# Shaping a minibinder for orotate phosphoribosyltransferase

A strand-borne phenylalanine, flanked by lysine-rich helices, marked this site on the target, orotate phosphoribosyltransferase from Wigglesworthia glossinidia.

Target sequence: MDDMKNYKYEFIKYAIKNQALKFGKFKLKSGRISPYFFDMGSFNNGKDLLFLGKIYSYILSKKELCFDMIFGLSYKGISIAISSVIFLKNFYNKNISFCFNRKEHKNYGEKGLIIGKKPSGNIILMDDVITSGSTIYEIEKIIDCKKVNIKGVVIALDREEKGLGDISATKNIENYFNFKVISIITVTDIINFLIKKENILEKKSNLIKSIKSYKKYYGI

Starting binder, 94 residues: SELEDLVLFLFIIAIDIINEDNPELSREEKAEEVVKFVEDKMESYGEDIERGEEEGADGDDDNPPEFIYKGKPNSEELKEILDELMKEKPDEIK

The two are predicted to dock like this:
């Protein structure tokens, strides 16, 4: 029996074990100095895809979203989308279609950049994370948003960080498209996980303080 | 001492994960797994430092993050750190 009640805890634990989630002191692309780093590139084998498919399909079933297709945003969203549709059928008896996009345009500017089923009906987007959200905004160049209904996007981690105008990138996307951004975990979930571990040993780490300070300074 | 804080933090995480996932292991076997867990994490950080200019970032990864800490303890130093921690909290690995 696959009970996903503690899916946030299990996701964080798994990500630490497979090195997708690291702690320390990292200079990010934005120039910010982050006490943690998250990279879905570490999910790269069959066991990892089994785990991701279970969690993403559970999130979709739990949220009670009505959708017909999953669109995997290139490149990291592709494997996630494929694993998710397999598990939606296997665990929830939902036969969901998938597609994904090519990033490189040929010089004919066509809708033929879609691989898989042509976009139709209610669509869920999938990606690993959102930074600026540029990939998601580009969806309007890839599919005709007047002919489909994008219900939302599912990502692994919401860093809960300020973007432009003191609003998070996820909130800006929700406002622009009028759909939900759904995450498996947030930075708050990571902090709660770490506080629980620290209490077990009754030792305080400056690293947890750094994560809290980072969130306070850069967070929404 | 920022490195020492990181190593302590990794031990805190490792002890709880190893206890949770391996109830059948002896205390000595769990201690070995804890050290191995922390060693593997520290080795990963060394790789990131060497790659500093390569791709791989949080989210849309065109540039790898720079791991800023200098140095890392070797296996012997990690075992000593765990031994000290176990003297203070002998029941945490059980």
């Amino acid at each position: 029996m696959d009970d996903m009640k503690n899916y946030k805890y299990e996701f964080i634990k798994y990500a630490i074990k497979n090195q997708a989630l690291k702690f320390g002191k990292f200079k990010l692309k934005s120039g910010r100095i982050s006490p943690y780093f998250f990279d879905m590139g570490s999910f790269n084998n069959g066991k990892d895809l089994l785990f991701l498919g279970k969690i993403y399909s559970y999130i979709l079933s739990k949220k009670e979203l009505c959708f017909d297709m999953i669109f995997g945003l290139s490149y990291k969203g592709i494997s996630i989308a494929i694993s998710s549709v397999i598990f939606l059928k296997n665990f929830y008896n939902k036969n969901i279609s998938f597609c994904f996009n090519r990033k490189e345009h040929k010089n004919y500017g066509e809708k033929g950049l879609i691989i898989g089923k042509k976009p139709s009906g209610n669509i869920i987007l999938m990606d690993d994370v959102i930074t600026s959200g540029s990939t998601i905004y580009e969806i309007e160049k890839i599919i005709d948003c007047k002919k489909v209904n994008i219900k939302g996007v599912v990502i692994a981690l919401d860093r809960e960080e300020k973007g432009l105008g003191d609003i998070s990138a996820t909130k800006n996307i929700e406002n622009y498209f009028n759909f939900k951004v759904i995450s498996i975990i947030t930075v708050t979930d990571i902090i709660n996980f770490l506080i629980k571990k620290e209490n077990i040993l009754e030792k305080k780490s400056n690293l947890i303080k750094s994560i809290k300070s980072y969130k306070k300074y850069y967070g929404i | 001492s920022e490195l020492e804080d990181l190593v302590l933090f990794l031990f805190i995480i490792a002890i709880d994960i190893i206890n949770e996932d391996n109830p059948e292991l002896s205390r000595e076997e769990k201690a070995e797994e804890v050290v191995k867990f922390v060693e593997d994490k520290m080795e990963s950080y060394g790789e990131d430092i060497e790659r500093g200019e390569e791709e791989g970032a949080d989210g849309d990864d065109d540039n790898p993050p720079e791991f800023i800490y200098k140095g890392k303890p070797n296996s012997e130093e990690l075992k000593e750190i765990l031994d000290e921690l176990m003297k203070e909290k002998p029941d945490e690995i059980k």

All structures and outcomes were computed, with effects judged at the predicted interface rather than measured. Each mutant was made from the running best, initially the starting binder.

## 1. D21L+D58I+D61E

Binder Asp21 formed salt bridges with target Lys13 and Lys17, Asp58 formed one with target Arg159, and Asp61 had no steady partner. In this mutant, predicted recognition was poorer than in the running best. The binder shifted, and Ile58 met target Lys27. Losing those salt bridges probably contributed.

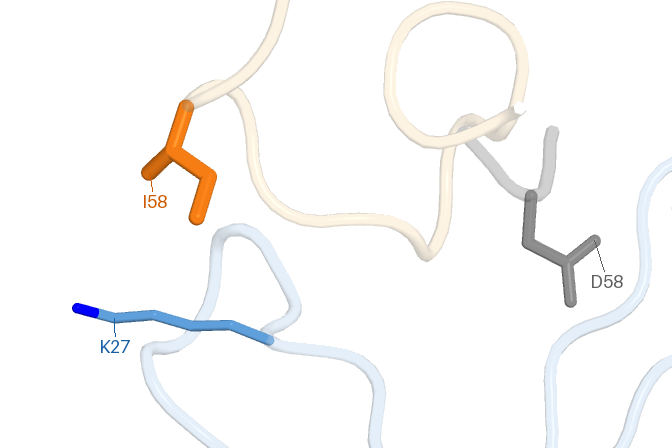
D58I beside target Lys27 (blue), with the old side chain gray, the new one orange and the old binder overlaid on the new pose. Only one of the repeated predictions is pictured each time, with dashes for its possible hydrogen bonds; some don't hold up in repeat predictions, and the text doesn't count them.

## 2. D58L+I68D+Y69Q

Binder Asp58 touched target Phe37, Phe38 and Arg159, while Ile68 and Tyr69 lay against target Lys25. With these mutations, the binder was predicted to bind much as before. Leu58 kept target Phe37, but Asp68 and Gln69 disengaged. New contacts from the repositioned first helix may have compensated.

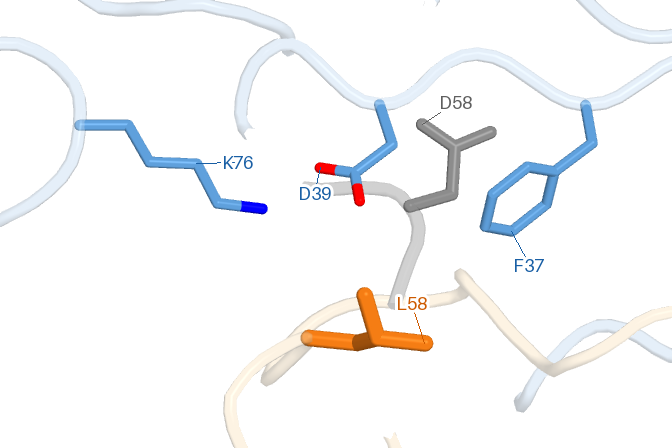
D58L near target Phe37, Asp39 and Lys76, with the old binder overlaid on the new pose.

## 3. D5F+I12D

Binder Asp5 hydrogen-bonded to target Asn206, and Ile12 nestled among target Lys197, Leu201 and Lys203. Carrying both mutations, the binder formed a weaker modelled interaction than the running best. Phe5 traded the hydrogen bond for packing, and Asp12 paired with target Lys204. Placing a charge against target Leu201 may have been costly.

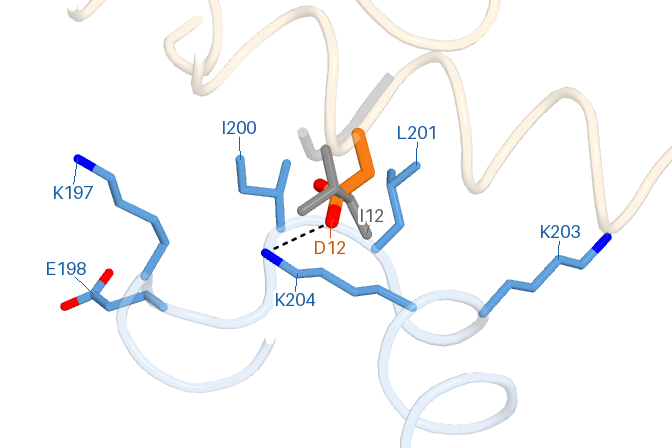
I12D among target Lys197, Ile200, Leu201 and Lys204.

## 4. I12V+Y45D+G59E

Binder Ile12 sat against target Leu201, Tyr45 touched target Lys22 and hydrogen-bonded to the Phe23 backbone, and Gly59 grazed target Thr131. For this mutant, predicted binding deteriorated. Val12 kept its leucine partner, but Asp45 and Glu59 made no lasting contact. The binder shifted off target Phe23, a plausible cause.

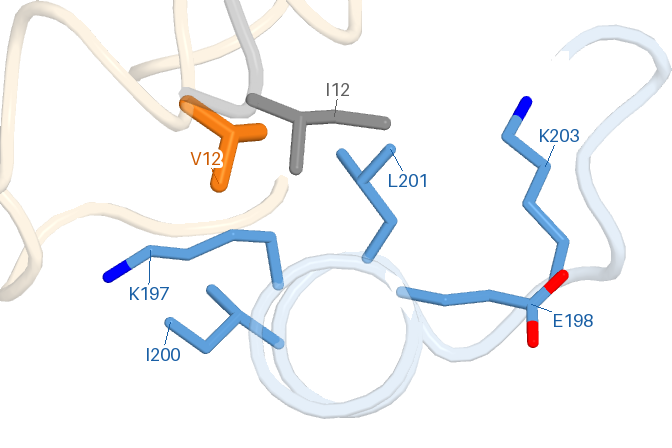
I12V beside target Lys197, Ile200 and Leu201.

## 5. D5E+L6E+E20K

Binder Asp5 met target Asn206, Leu6 covered target Gly24, and Glu20 engaged target Tyr9 and Lys13. These mutations greatly reduced predicted binding. The binder could not be placed reliably, so its new contacts were unknown. Reversing a charge beside target Lys13 may have turned attraction into repulsion.

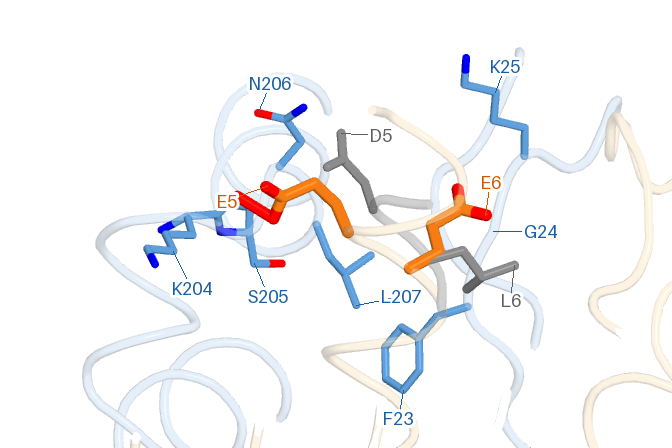
D5E+L6E near target Phe23, Gly24 and Asn206.

## 6. I12A+K41Y+G59N

Binder Lys41 touched target Ile16, Gln19 and the Lys17 backbone, while Ile12 and Gly59 sat as before. Here predicted recognition improved, and this mutant became the running best. In a shifted pose, Tyr41 lay against target Ile16 and Lys22 and hydrogen-bonded to the Leu21 backbone. Ala12 retained target Leu201, and Asn59 was unengaged. Tyrosine's ring and hydroxyl plausibly suited this partly nonpolar patch, though no mutation was tested alone.

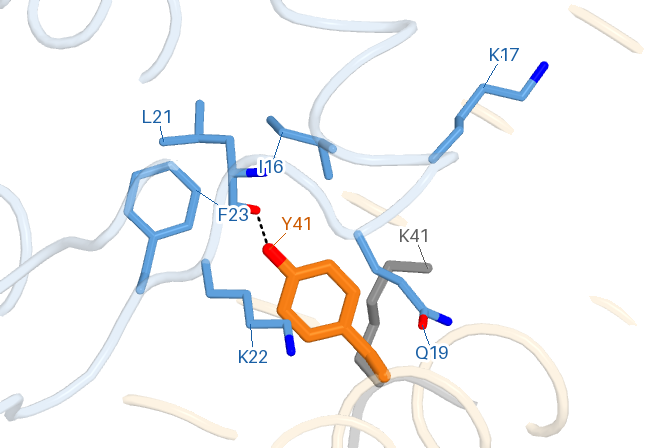
K41Y among target Ile16, Gln19, Leu21 and Lys22.

## 7. D21L+G52V+E92K

Binder Asp21 paired with target Lys13 and Lys17, Gly52 had no partner, and Glu92 touched target Ile200. With these mutations, the binder was expected to bind less avidly. Lys92 gained a salt bridge to target Glu202, but Leu21 only brushed target Lys17. Both mutants containing D21L had lost ground, suggesting that those lysines favored an acid.

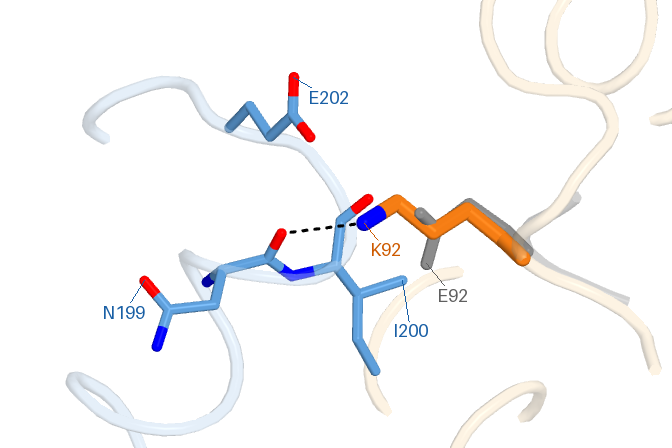
E92K beside target Asn199, Ile200 and Glu202.

## 8. F9V+Y69D

Binder Phe9 reached a patch including target Leu194, Leu207 and Ile208, and Tyr69 covered target Gly24 and Lys25. The mutant's modelled interaction roughly matched that of the running best. Val9 kept only target Leu207, and Asp69 disengaged. Fresh packing, including binder Ile13 against target Phe193, perhaps offset the losses.

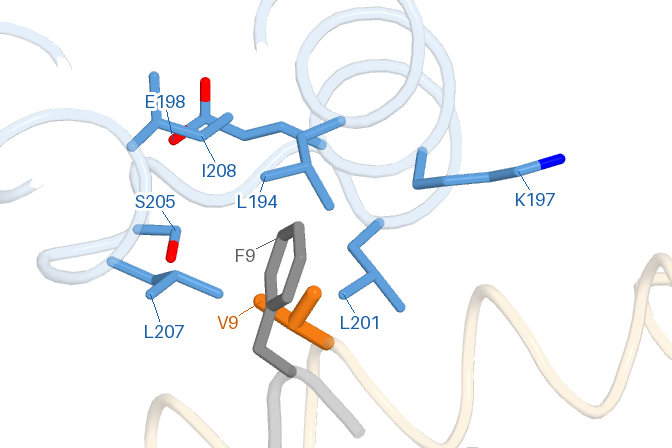
F9V near target Leu194, Leu207 and Ile208.

## 9. L6M+I13L+I15F

Binder Leu6 touched target Phe23 and Gly24, Ile13 touched target Ile16, Phe23 and Lys197, and Ile15 was by now unengaged. For this mutant, computed binding worsened. Met6 only skimmed the surface, Leu13 lost target Lys197, and Phe15 found no partner. Looser packing was a likely reason.

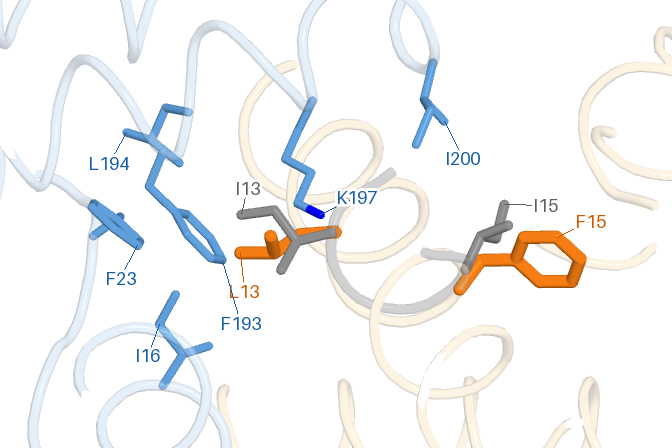
I13L+I15F with target Ile16, Phe23 and Lys197.

## 10. D48I+E54A+Y69I

Binder Asp48 and Glu54 lacked steady contacts in the running best, while Tyr69 covered target Gly24 and Lys25. These mutations improved predicted binding, and all were carried forward. Ile48 reached target Lys22 and Phe37, Ile69 kept tyrosine's partners, and Ala54 remained unengaged. Binder Phe9 also regained target Phe23. The added nonpolar contact probably helped.

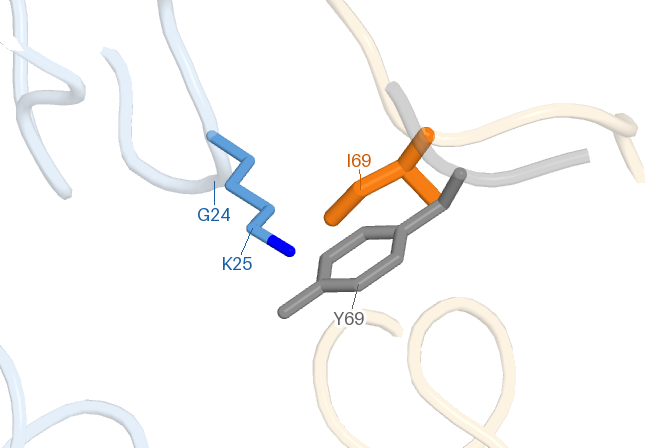
Y69I beside target Gly24 and Lys25.

## 11. I13L+K72L

Binder Ile13 now touched target Ile16 and Leu194, and Lys72 had no steady partner. In this mutant, predicted recognition was better, making it the running best. Leu13 kept only target Ile16, and Leu72 stayed unengaged, so their own contacts did not explain the gain. Neighbors may have settled better, as binder Ile17 reached target Ile16. Given mutant 9, I13L was not clearly beneficial itself.

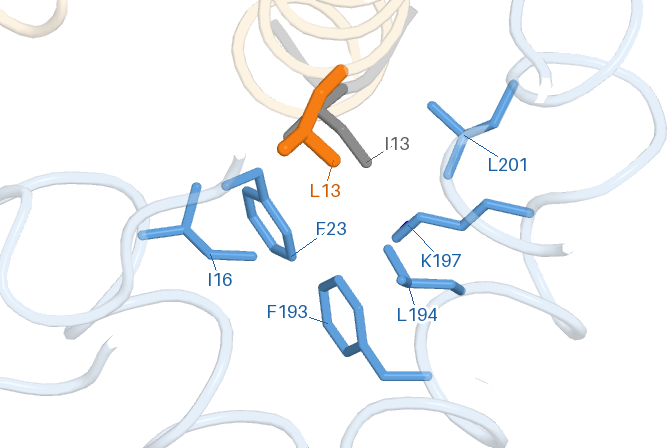
I13L near target Ile16, Phe23 and Leu194.

## 12. L8W+D16S+I68L

Binder Leu8 touched target Lys204, Asp16 paired with target Lys197, and Ile68 shared a backbone hydrogen bond with target Lys25. With these mutations, the binder was expected to bind about as before. Trp8 met target Leu201, Ser16 replaced the salt bridge with a hydrogen bond, and Leu68 preserved isoleucine's contacts. The exchanges apparently balanced.

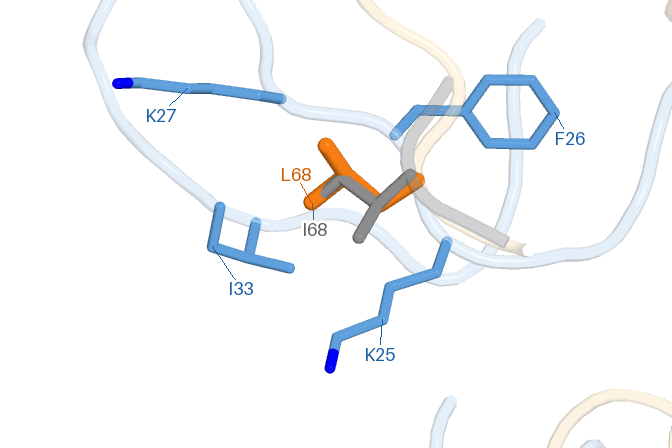
I68L beside target Lys25, Lys27 and Ile33.

## 13. L8W+F37M+E92L

Binder Leu8 touched target Lys204, binder Phe37 lay against target Ile16 and Lys17, and Glu92 was unengaged. Carrying these mutations, the binder formed a predicted interaction comparable to that of the running best. Trp8 met target Lys203, Met37 kept the ring's partners, and Leu92 found none. An aromatic ring seemed unnecessary at binder position 37.

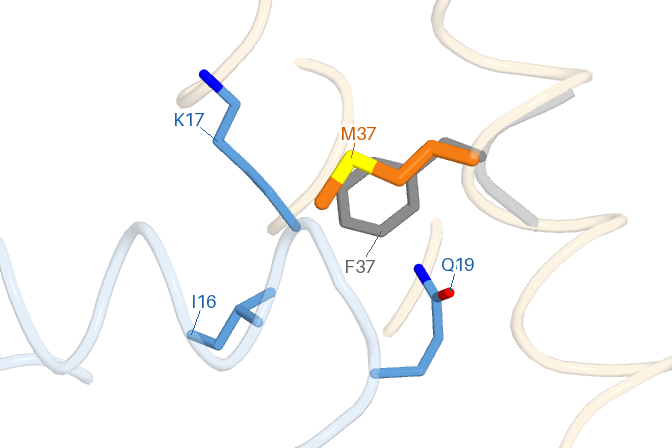
F37M near target Ile16, Lys17 and Gln19.

## 14. F9Q+D61E+E66D

Binder Phe9 sat among target Phe23, Leu194, Leu201 and Leu207, while Asp61 and Glu66 hydrogen-bonded to target Thr131 and Lys27, respectively. For this mutant, predicted binding declined. Gln9 touched only target Lys203 and Leu207, Glu61 added bonds to target Ser132 and Ser134, and Asp66 kept its backbone bond. Since valine had been tolerated at position 9, polarity may have mattered more than size.

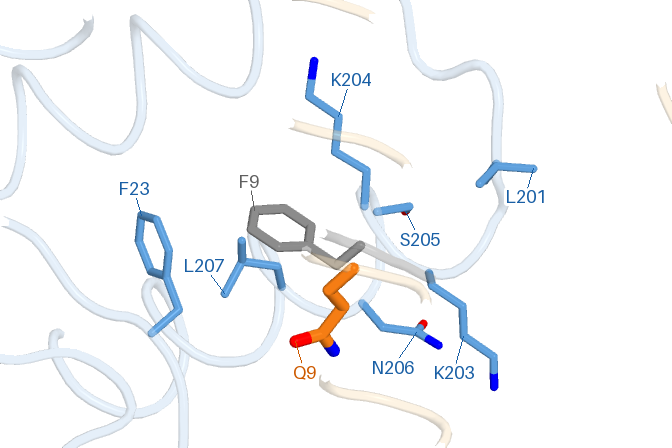
F9Q near target Phe23, Leu201, Lys203 and Leu207.

## 15. L13N+S44Y+I68V

Binder Leu13 touched target Ile16, Ser44 touched target Gln19, and Ile68 met target Lys25, Lys27 and Ile33. These mutations sharply reduced predicted binding. Tyr44 gained a hydrogen bond to target Asp39, but Asn13 scarcely reached its hydrophobic neighbors, and Val68 kept only target Lys25. Because even aspartate had been tolerated at position 68, polar Asn13 was a likelier culprit than Val68.

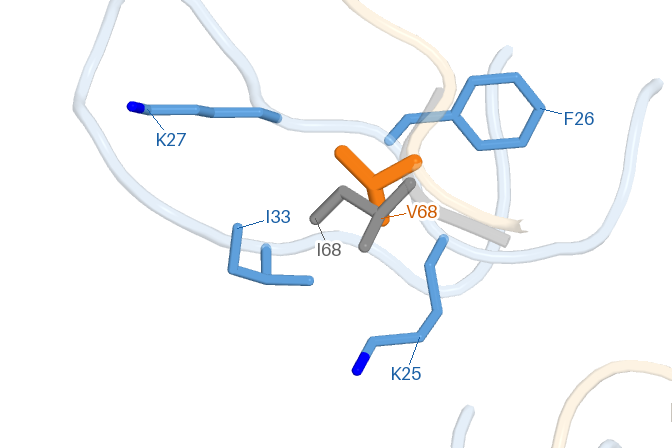
I68V beside target Lys25, Lys27 and Ile33.

## What the target wanted

The overall best was mutant 11, carrying I12A+I13L+K41Y+D48I+E54A+G59N+Y69I+K72L. It was predicted to bind far better than the start, through a confidently modelled interface.

Final sequence: SELEDLVLFLFALAIDIINEDNPELSREEKAEEVVKFVEDYMESYGEIIERGEAEGADNDDDNPPEFIIKGLPNSEELKEILDELMKEKPDEIK

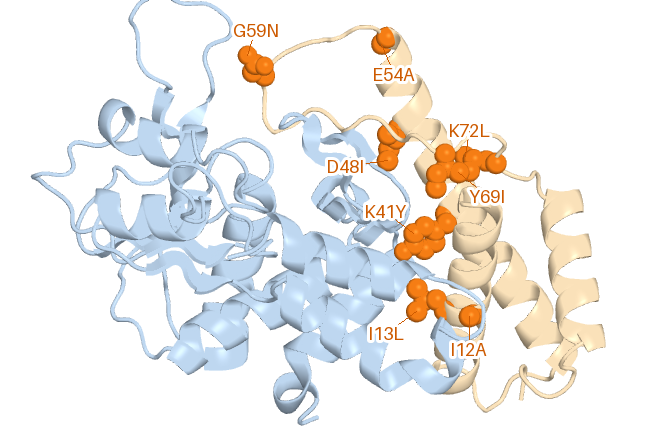
The final complex, with the target pale blue, the binder pale orange and mutated side chains as orange spheres.

On the binder's first helix, the predictions favored nonpolar side chains at positions 6, 9, 12 and 13, facing target Ile16, Phe23 and nearby leucines, with alanine sufficient at 12. Acids at 20 and 21 complemented target Lys13 and Lys17.

On the second helix, they favored tyrosines at 41 and 45, combining packing with hydrogen bonds to the target backbone, and nonpolar residues at 37 and 48. Binder loop positions 66 and 68 paired backbone to backbone with target Lys27 and Lys25, while side chains at 68 and 69 seemed forgiving.

Although mutations always came in groups, the predictions argued against polar residues at binder positions 9 and 13, acids at 6, 12 and 45, and removing the acids at 20 and 21.